How does an antibody grip a surface where greasy side chains lie among charges and exposed backbone? The site on this HPt domain-containing protein from Monoglobus pinectilyticus poses that problem across several helices and adjoining loops. Nonpolar groups favor burial, while polar groups need partners to replace the water they lose.

Target sequence: MTIIEFWDELGIDKDEVSARFVGNMDLAAKCTMKYIDDNTFNELQTAMAEQNYSGIEIAAHTLKGVAGNLGFSEIQKIGQRMVDNVRANIYDSLDEDFEKLKIEQKKVCELAKQL

Starting antibody Fv: VH: EVQLQESGPSLVKPSQTLSLTCSVTGDSMYLLMWSWIRKFPGNKLEYMGYIFLFDIILYHPSLKSRISITRDTSKNQHYLQLSSVTTEDTATYYCANFALDYWGEGTLVTVSA VL: DIVLTQSPATLSVTPGDSVSLSCRASQSVDNNLHWYQQKSHESPRLLIKYTSTLESGIPSRFSGSGSGTDFTLSINSVETEDFGMYFCQQAYESPFTFGGGTKLEIK

Here is the predicted structure of the unmutated complex.
């Protein structure tokens, strides 16, 4: 599976993401594969389990940045919402958001394994 | 809109380490993939290196033994260190995003005894 | 390293002239060749990306062409604001490199 086929399968705006990598498809694929092993999602999961709201903010902020650059717009959107809510001391929806995030994370990581 | 600003000393003595900070405001997605470029007297540009997602780093081969590019995502900052400087390192130093469509204002660093 | 050779080193022209600036690569860079303008006391500004794609906000009098190893930046009817340095840059292969520049100056 090529990085372009990967973007097409996920409905990612390939022109926008490709521009961020200056058309370097090998670098884009390398970064997408490294996302699978990135520890940020696990850090978020640990912070959620501990109700560590400062840790949730930090990990969600990092996750949204990395995901956004790779074109994972739903992960970026959910991560941003979690950051905004923690900053506003609103914790009620964090569990629901994290469950949605797990679904999206699994989807992109399973497909990225085929690169 | 993304804005980049270099800061650090304007004068460095030979054999010392040049340390610069790039501060970034605006859309934070561009803050993870950063480049340093310098312009020598005589208008010669040199791409010094980048730091990318997942700490993927590339340095210009001529600088590899002396250069370090790092970042602190929590502060929206990235850093350039160039060790063992000589007068040949006198240049205007720019930070930029990886695609080089957003550039800082540049900071002149003079290496002089 | 991919060496980019720009010519001429200096172009002296009168406003209203049309000019072409050359950039030659030591090996193919496909279309991954970009053009920047730098005026005195300013940061470089991206003009053209991927050989021929005009960056948003850049006047249509600028255009780019070429492929592989031979590239051209064209300015149709130079205006007084266009004087300054012009650099090509390749992002096909690391380390990314710049050309030596062409100075566009008033005659």
């Amino acid at each position: 599976m090529t990085i372009i086929e990967f973007w097409d399968e996920l409905g990612i705006d390939k022109d926008e993401v490709s521009a961020r990598f200056v058309g370097n498809m090998d670098l884009a694929a390398k970064c997408t594969m490294k996302y699978i092993d990135d520890n940020t999602f696990n850090e978020l999961q640990t912070a959620m389990a501990e109700q560590n709201y400062s840790g949730i903010e930090i990990a969600a902020h990092t996750l949204k940045g990395v995901a956004g650059n790779l074109g994972f717009s739903e992960i970026q959107k959910i991560g941003q919402r979690m950051v905004d809510n923690v900053r506003a001391n609103i914790y009620d929806s964090l569990d629901e958001d994290f469950e949605k995030l797990k679904i999206e994370q699994k989807k992109v990581c399973e497909l990225a394994k085929q690169l | 809109e993304v804005q980049l600003q270099e800061s650090g000393p304007s004068l460095v003595k030979p054999s010392q380490t040049l340390s610069l900070t790039c501060s970034v405001t605006g859309d934070s997605m561009y803050l993870l993939m950063w480049s340093w470029i310098r312009k020598f007297p005589g208008n010669k540009l040199e791409y010094m290196g980048y730091i990318f997602l997942f700490d993927i780093i590339l340095y210009h081969p001529s600088l590899k033994s002396r250069i370090s590019i790092t970042r602190d995502t929590s502060k929206n900052q990235h850093y350039l260190q160039l060790s063992s400087v000589t007068t040949e390192d006198t240049a205007t130093y720019y930070c930029a995003n990886f695609a080089l469509d957003y550039w800082g204002e540049g900071t002149l660093v003079t290496v002089s005894a | 390293d991919i060496v980019l050779t720009q010519s001429p080193a200096t172009l002296s022209v009168t406003p209203g002239d049309s000019v072409s600036l050359s950039c030659r690569a030591s090996q193919s860079v496909d279309n991954n060749l970009h053009w920047y303008q730098q005026k005195s006391h300013e940061s470089p500004r991206l003009l053209i990306k991927y050989t021929s794609t005009l960056e948003s906000g850049i006047p249509s009098r600028f255009s780019g062409s070429g492929s592989g190893t031979d590239f051209t930046l064209s300015i149709n009817s130079v205006e007084t604001e266009d004087f300054g340095m012009y650099f090509c840059q390749q992002a096909y292969e690391s380390p990314f490199t710049f050309g030596g520049g062409t100075k566009l100056e008033i005659k």

Every structure and outcome here is a model's prediction, and none is an experimental result. Numbering runs sequentially along each chain. Binder residues are marked heavy or light, and the residues they contact belong to the target.

Trial 1 makes heavy p.Met29Gln, where the methionine forms a backbone hydrogen bond with Asn69. Predicted affinity is essentially unchanged, so the starting design stays. Gln29 has no steady contact, but heavy Tyr50 gains Leu27 and heavy Ile56 gains Cys31, which may compensate.

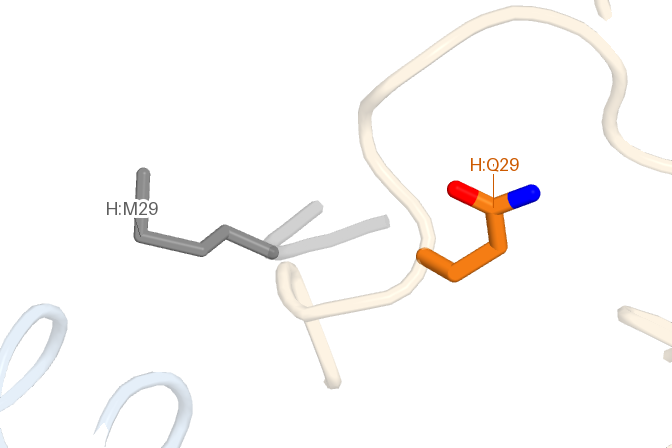
Heavy p.Met29Gln, with the old binder laid onto the new pose, shows the old side chain in gray and the new in orange; target residues, blue in close-ups, are too distant to draw. Throughout, dashed lines are the polar contacts of just the one model drawn; the description keeps to bonds found in a majority of the models.

In trial 2, heavy p.Ala99Thr replaces a residue that only grazes Ala19 and Val22. The prediction is level, and the edit is dropped. Threonine rests against Arg20, apparently adding little.

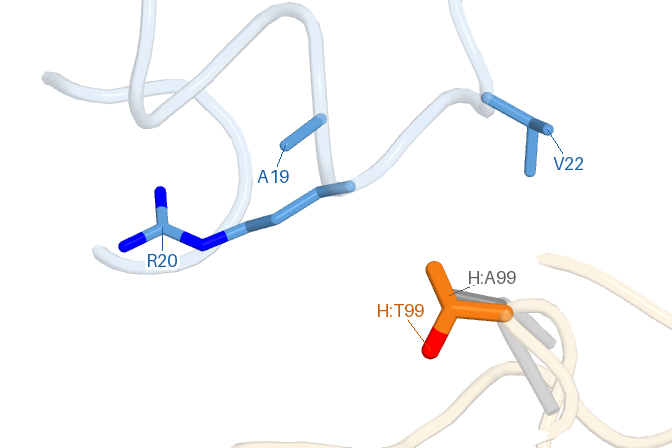
Heavy p.Ala99Thr is shown with target Ala19, Arg20 and Val22.

Trial 3 pairs heavy p.Phe52Tyr with heavy p.Phe54Tyr. Phe52 lies against Phe21, Leu27 and Cys31, while Phe54 spans Cys31, Lys34, Tyr35, Asp38, Val66 and Leu70. The pair performs comparably in silico and is not kept. Tyr52 preserves its contacts. Tyr54 hydrogen-bonds to Asp38 but loses Cys31, Val66 and Leu70, suggesting an even trade of nonpolar packing for a polar bond.

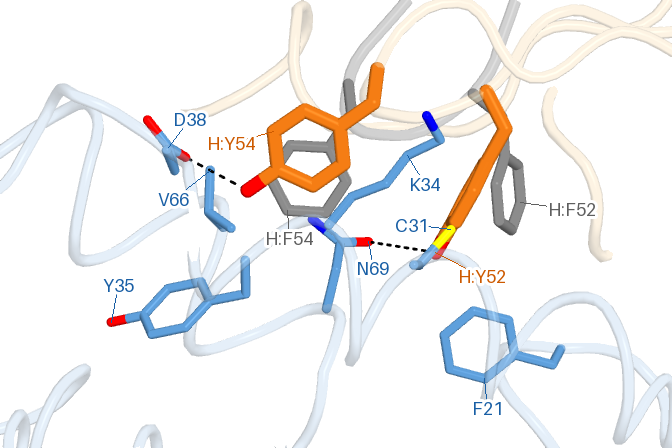
Heavy p.Phe54Tyr and p.Phe52Tyr appear near target Phe21, Cys31, Lys34, Tyr35 and Asp38.

Trial 4 combines heavy p.Ser28Glu, heavy p.Phe52Tyr and light p.Ala91Met. Ser28 brushes Lys64, Phe52 covers the Leu27 patch, and Ala91 touches Val22. Predicted affinity holds steady, and nothing is carried forward. Glu28 finds no lasting partner, Tyr52 and Met91 repeat the old contacts, and heavy Ile56 picks up Cys31. The interface seems little altered.

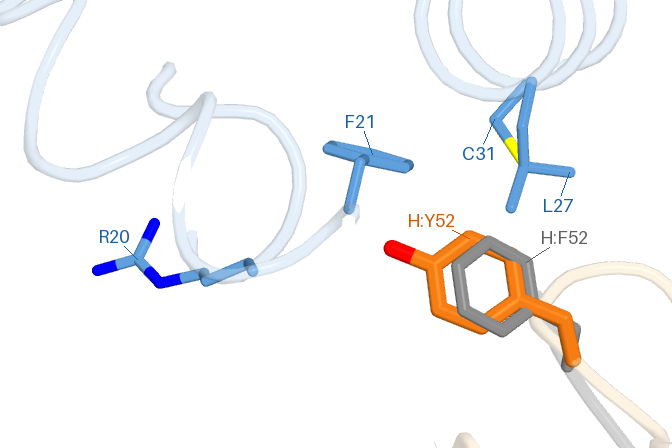
Heavy p.Phe52Tyr is drawn with target Arg20, Phe21, Leu27 and Cys31.

Trial 5 makes light p.Asn32Trp, at an asparagine that hydrogen-bonds to the Val22 backbone. The variant is a poorer predicted binder and is discarded. Tryptophan leans on Val22 and Gly23 without that bond, so bulk is probably a poor substitute for a small polar group beside this loop.

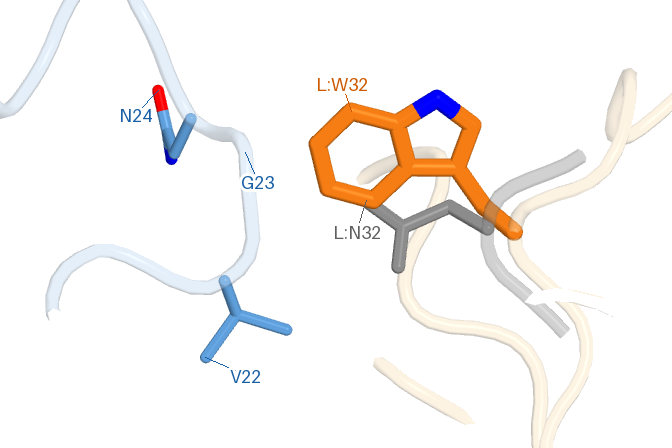
Light p.Asn32Trp is shown beside target Val22, Gly23 and Asn24.

Trial 6 brings together heavy p.Phe52Lys, heavy p.Phe98Tyr and light p.Asn32Asp. Both phenylalanines touch Phe21 and Leu27, and Phe98 also meets Val22, whose backbone bonds to Asn32. The set underperforms in silico and is rejected. No reliable pose emerges. Burying lysine in a nonpolar patch could be costly, and aspartate lacks asparagine's side-chain hydrogen-bond donor, but no single edit can be blamed.

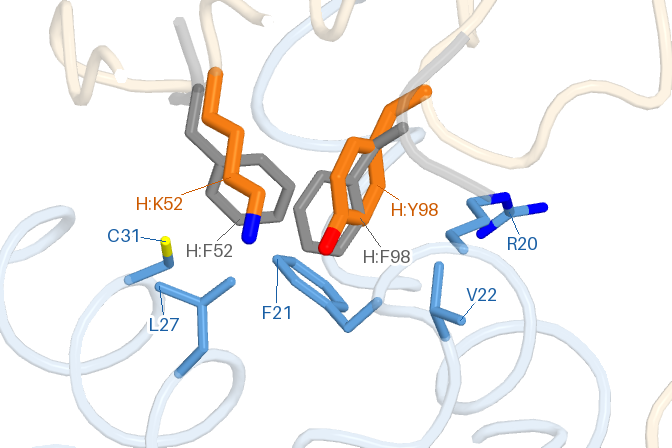
Heavy p.Phe98Tyr and p.Phe52Lys appear with target Phe21, Val22, Leu27 and Cys31.

Trial 7 applies heavy p.Met33Tyr, p.Leu53Ser and p.Phe54Leu. Met33 contacts Arg20 and Asn69, Leu53 contacts Cys31, Asn69 and Leu70, and Phe54 covers the neighboring Tyr35 region. This variant comes out behind in the prediction and is set aside. Its placement is too uncertain to read contacts from, though shrinking adjacent hydrophobic residues plausibly removes important packing.

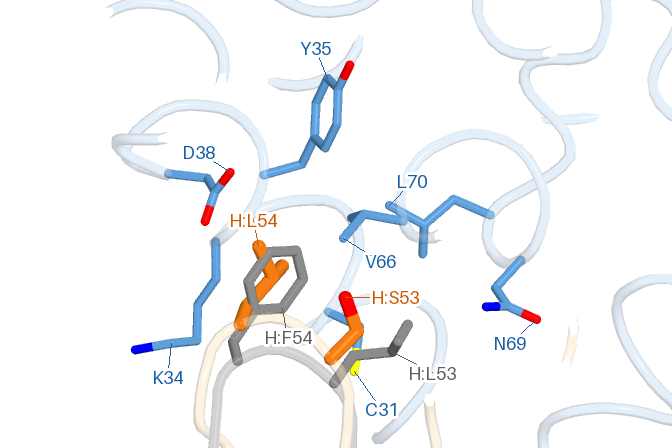
Heavy p.Phe54Leu and p.Leu53Ser are drawn among target Cys31, Tyr35, Val66, Asn69 and Leu70.

Trial 8 makes heavy p.Phe54Leu, p.Ile56Asp and p.Phe98Leu. Phe54 has its broad footprint, Ile56 touches Leu27, Lys30 and Lys34, and Phe98 touches Phe21, Val22 and Leu27. Predicted affinity is lower, so the starting design stands. Leu54 gains a backbone hydrogen bond to Lys34 but loses Cys31 and Leu70. Asp56 forms a salt bridge with Lys30, and Leu98 makes only glancing contacts. The polar gains apparently cannot repay the lost packing.

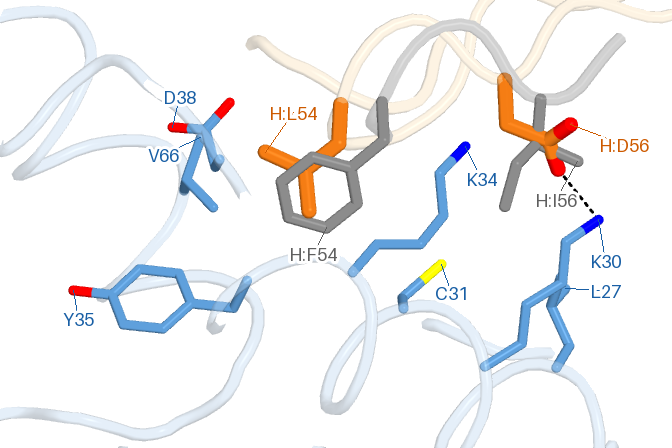
Heavy p.Phe54Leu and p.Ile56Asp appear with target Leu27, Lys30, Lys34, Tyr35 and Val66.

Trial 9 tests heavy p.Phe98Tyr alone, at the ring contacting Phe21, Val22 and Leu27. It outperforms the starting design in silico and becomes the best design so far. Tyrosine retains Phe21 and Val22, loses Leu27 and shows no new hydrogen bond. A hydroxyl may suit this partly polar loop, but the contacts do not explain the gain.

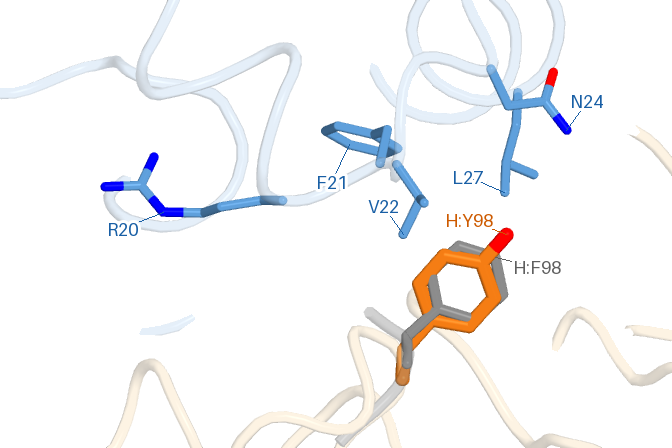
Heavy p.Phe98Tyr is shown with target Arg20, Phe21, Val22, Asn24 and Leu27.

Trial 10 joins heavy p.Leu32His to light p.Tyr50Gly. In the best design so far, Leu32 touches Val66, while Tyr50 only skims Ser18, Ala19, Val22 and Gly23. The prediction hardly moves, and neither edit is kept. His32 sits against Gly65, and Gly50 has no steady contact, suggesting that the light-chain ring contributes little here.

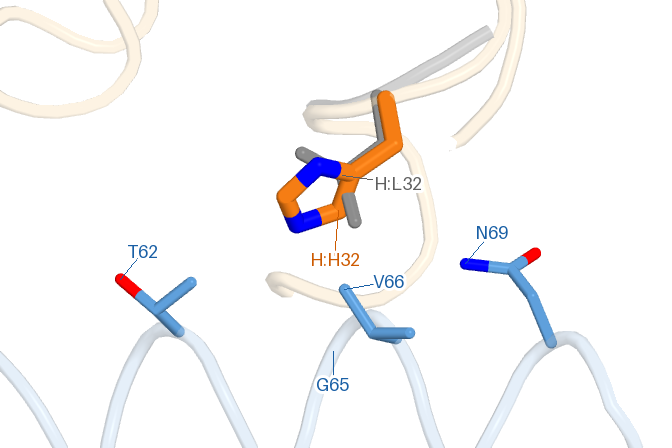
Heavy p.Leu32His appears near target Thr62, Gly65, Val66 and Asn69.

Trial 11 makes heavy p.Ser28Val and p.Tyr98Phe. Ser28 grazes His61, Lys64 and Gly65, and Tyr98 rests on Phe21 and Val22. Predicted affinity is lower, and both edits are dropped. Val28 has no stable partner, Phe98 regains Leu27, and light Ala91 loses Val22. Given trial 9, removing the hydroxyl is a likely contributor.

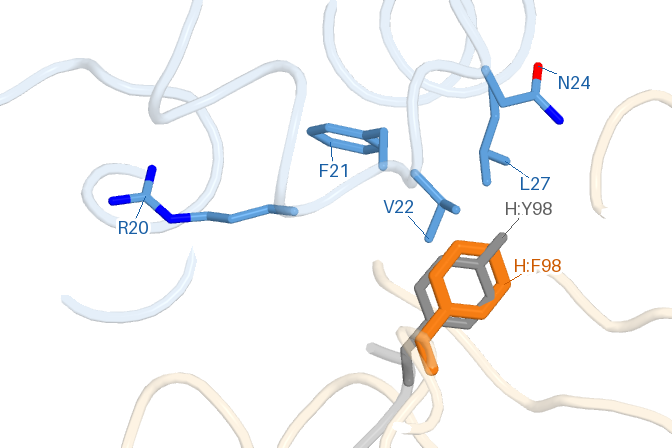
Heavy p.Tyr98Phe is drawn with target Phe21, Val22, Asn24 and Leu27.

Trial 12 couples heavy p.Met29Ser with heavy p.Tyr98Phe. Met29 now lies along Arg20, Gly68 and Asn69, keeping its backbone bond to Asn69, while Tyr98 meets Phe21 and Val22. The result is a poorer predicted binder and is not retained. Ser29 just reaches Asn69, and Phe98 again adds Leu27. The reversion alone could account for the decline, leaving serine's cost uncertain.

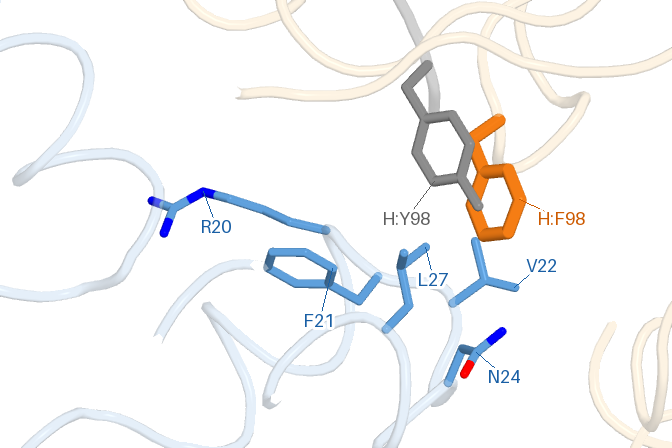
Heavy p.Tyr98Phe appears beside target Arg20, Phe21, Val22 and Leu27.

Trial 13 makes heavy p.Leu32Tyr and p.Phe52Leu. Leu32 touches Val66, and Phe52 touches Phe21, Leu27 and Cys31. The pair comes out far ahead in the prediction and joins Tyr98 in the best design so far. Tyr32 covers Gly65 and Val66, Leu52 keeps only Leu27, and heavy Leu53 gains Val66. Glycine leaves room for a flat ring against the helix, and a smaller residue 52 may let the loop settle, but the credit belongs to the pair.

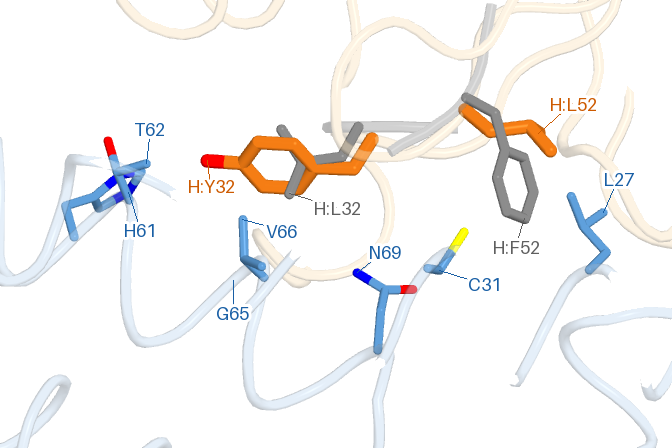
Heavy p.Leu32Tyr and p.Phe52Leu are shown with target Leu27, Cys31, Gly65 and Val66.

Trial 14 combines heavy p.Ile56Val with light p.Val29Ile and light p.Pro95Ile. Ile56 contacts Lys30 and Lys34, whereas neither light residue steadily touches the target. Predicted affinity is higher, and all the edits are carried forward. Val56 adds Cys31, and the new isoleucines make no steady contact. Hydrogen bonds from heavy Ser28 to Lys64 and from light Asn32 to Val22 disappear, so neither seems essential. Valine may fit more snugly, though indirect light-chain effects remain possible.

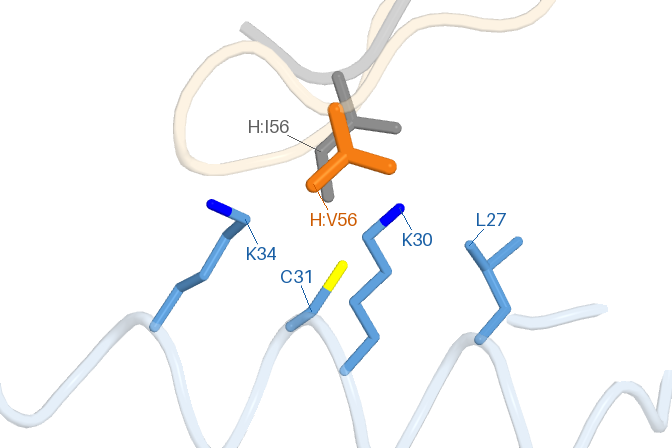
Heavy p.Ile56Val is drawn with target Leu27, Lys30, Cys31 and Lys34.

Trial 15 applies heavy p.Ser28Arg, p.Tyr32Leu and p.Val56Arg. Ser28 brushes His61 and Lys64, Tyr32 covers Gly65 and Val66, and Val56 meets Lys30, Cys31 and Lys34. The variant underperforms by a wide margin in silico and is discarded. Arg28 finds no partner, Leu32 keeps the ring's neighbors, and Arg56 touches Leu27 while bringing positive charge close to Lys30. Heavy Tyr30 and Met33 gain contacts, but heavy Met29 loses Gly68, Leu53 loses Val66 and Phe54 loses Leu70. Repulsion and looser packing probably both contribute.

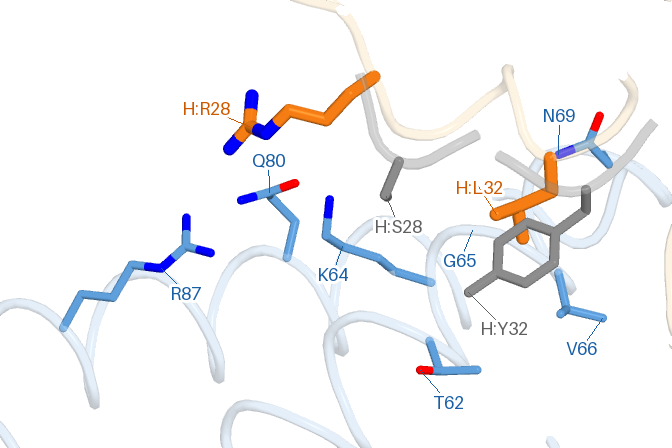
Heavy p.Tyr32Leu and p.Ser28Arg appear near target Lys64, Gly65, Val66 and Asn69.

Trial 16 makes heavy p.Ser28Thr, at the fringe near His61 and Lys64. Predicted affinity is about the same, so serine stays. Threonine grazes the same residues, and its extra methyl group seems to find nothing to fill.

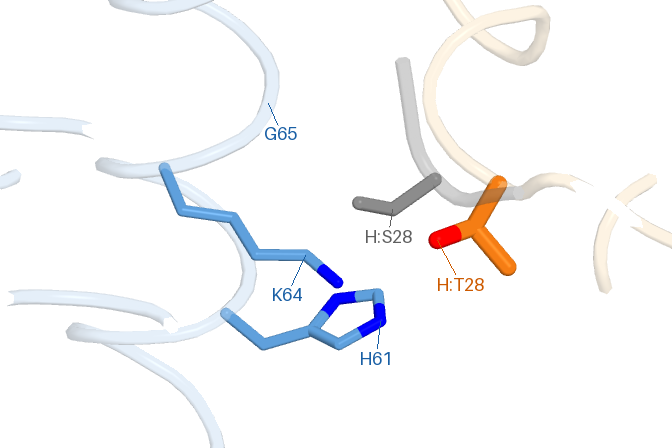
Heavy p.Ser28Thr is shown with target His61, Lys64 and Gly65.

Trial 17 pairs heavy p.Met29Gln with heavy p.Val56Ser. Met29 lies along Arg20, Gly68 and Asn69, and Val56 along Lys30, Cys31 and Lys34. The pair comes out behind in the prediction and is dropped. Gln29 retains only the backbone bond to Asn69, and Ser56 scarcely reaches Lys34. Since glutamine is neutral in trial 1, suspicion falls on the lost valine packing, although the background now differs.

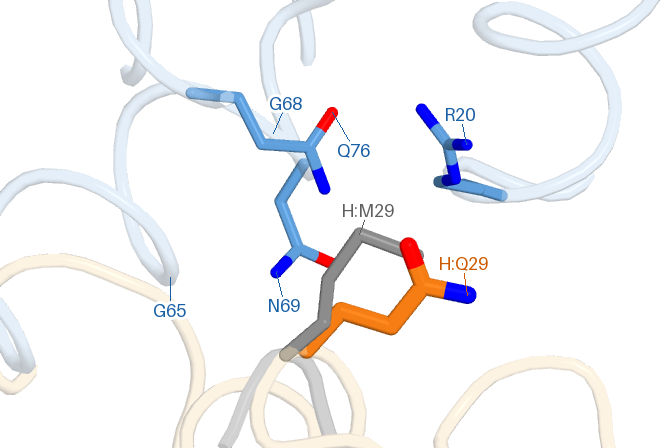
Heavy p.Met29Gln is drawn with target Arg20, Gly68 and Asn69.

The overall best is the trial 14 design, a far better predicted binder than the start, with a confidently modelled interface. It carries heavy p.Leu32Tyr, p.Phe52Leu, p.Ile56Val and p.Phe98Tyr, plus light p.Val29Ile and p.Pro95Ile.

Final design: VH: EVQLQESGPSLVKPSQTLSLTCSVTGDSMYLYMWSWIRKFPGNKLEYMGYILLFDVILYHPSLKSRISITRDTSKNQHYLQLSSVTTEDTATYYCANYALDYWGEGTLVTVSA VL: DIVLTQSPATLSVTPGDSVSLSCRASQSIDNNLHWYQQKSHESPRLLIKYTSTLESGIPSRFSGSGSGTDFTLSINSVETEDFGMYFCQQAYESIFTFGGGTKLEIK

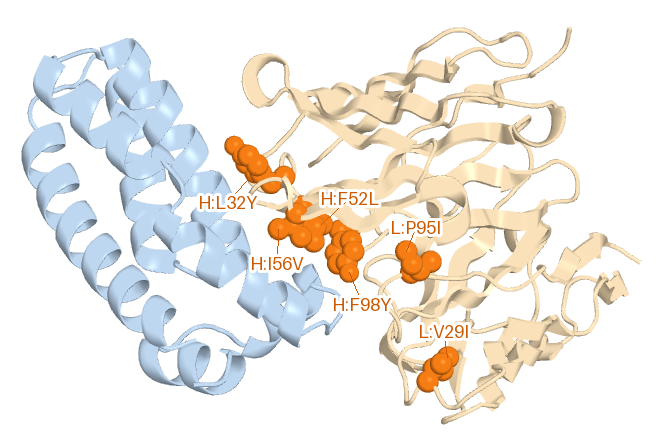
The final complex shows the target in pale blue, the binder in pale orange and the side chains that differ from the start as orange spheres.

For this target, the predictions favor an interface carried by heavy-chain packing. They favor tyrosine at heavy 98 against Phe21 and Val22, and tyrosine at heavy 32 over Gly65 and Val66, together with leucine at heavy 52 on Leu27. Heavy Leu53 and an aromatic residue at heavy 54 cover the region from Cys31 to Leu70, while a compact hydrophobe at heavy 56 suits Cys31 and the nonpolar stems of Lys30 and Lys34. Heavy Met29 and Met33 flank Asn69. Heavy 28 offers little, and the light chain plays a small direct role, with Tyr50 bonding to the Gly23 backbone.

The predictions disfavor tryptophan at light 32. Less certainly, because the edits come in groups, they also discourage charge at heavy 52 or 56, serine at heavy 53 or 56, and loss of the rings at heavy 54 and 98. A new salt bridge or hydrogen bond is not expected to improve binding here if nonpolar packing is given up to make it.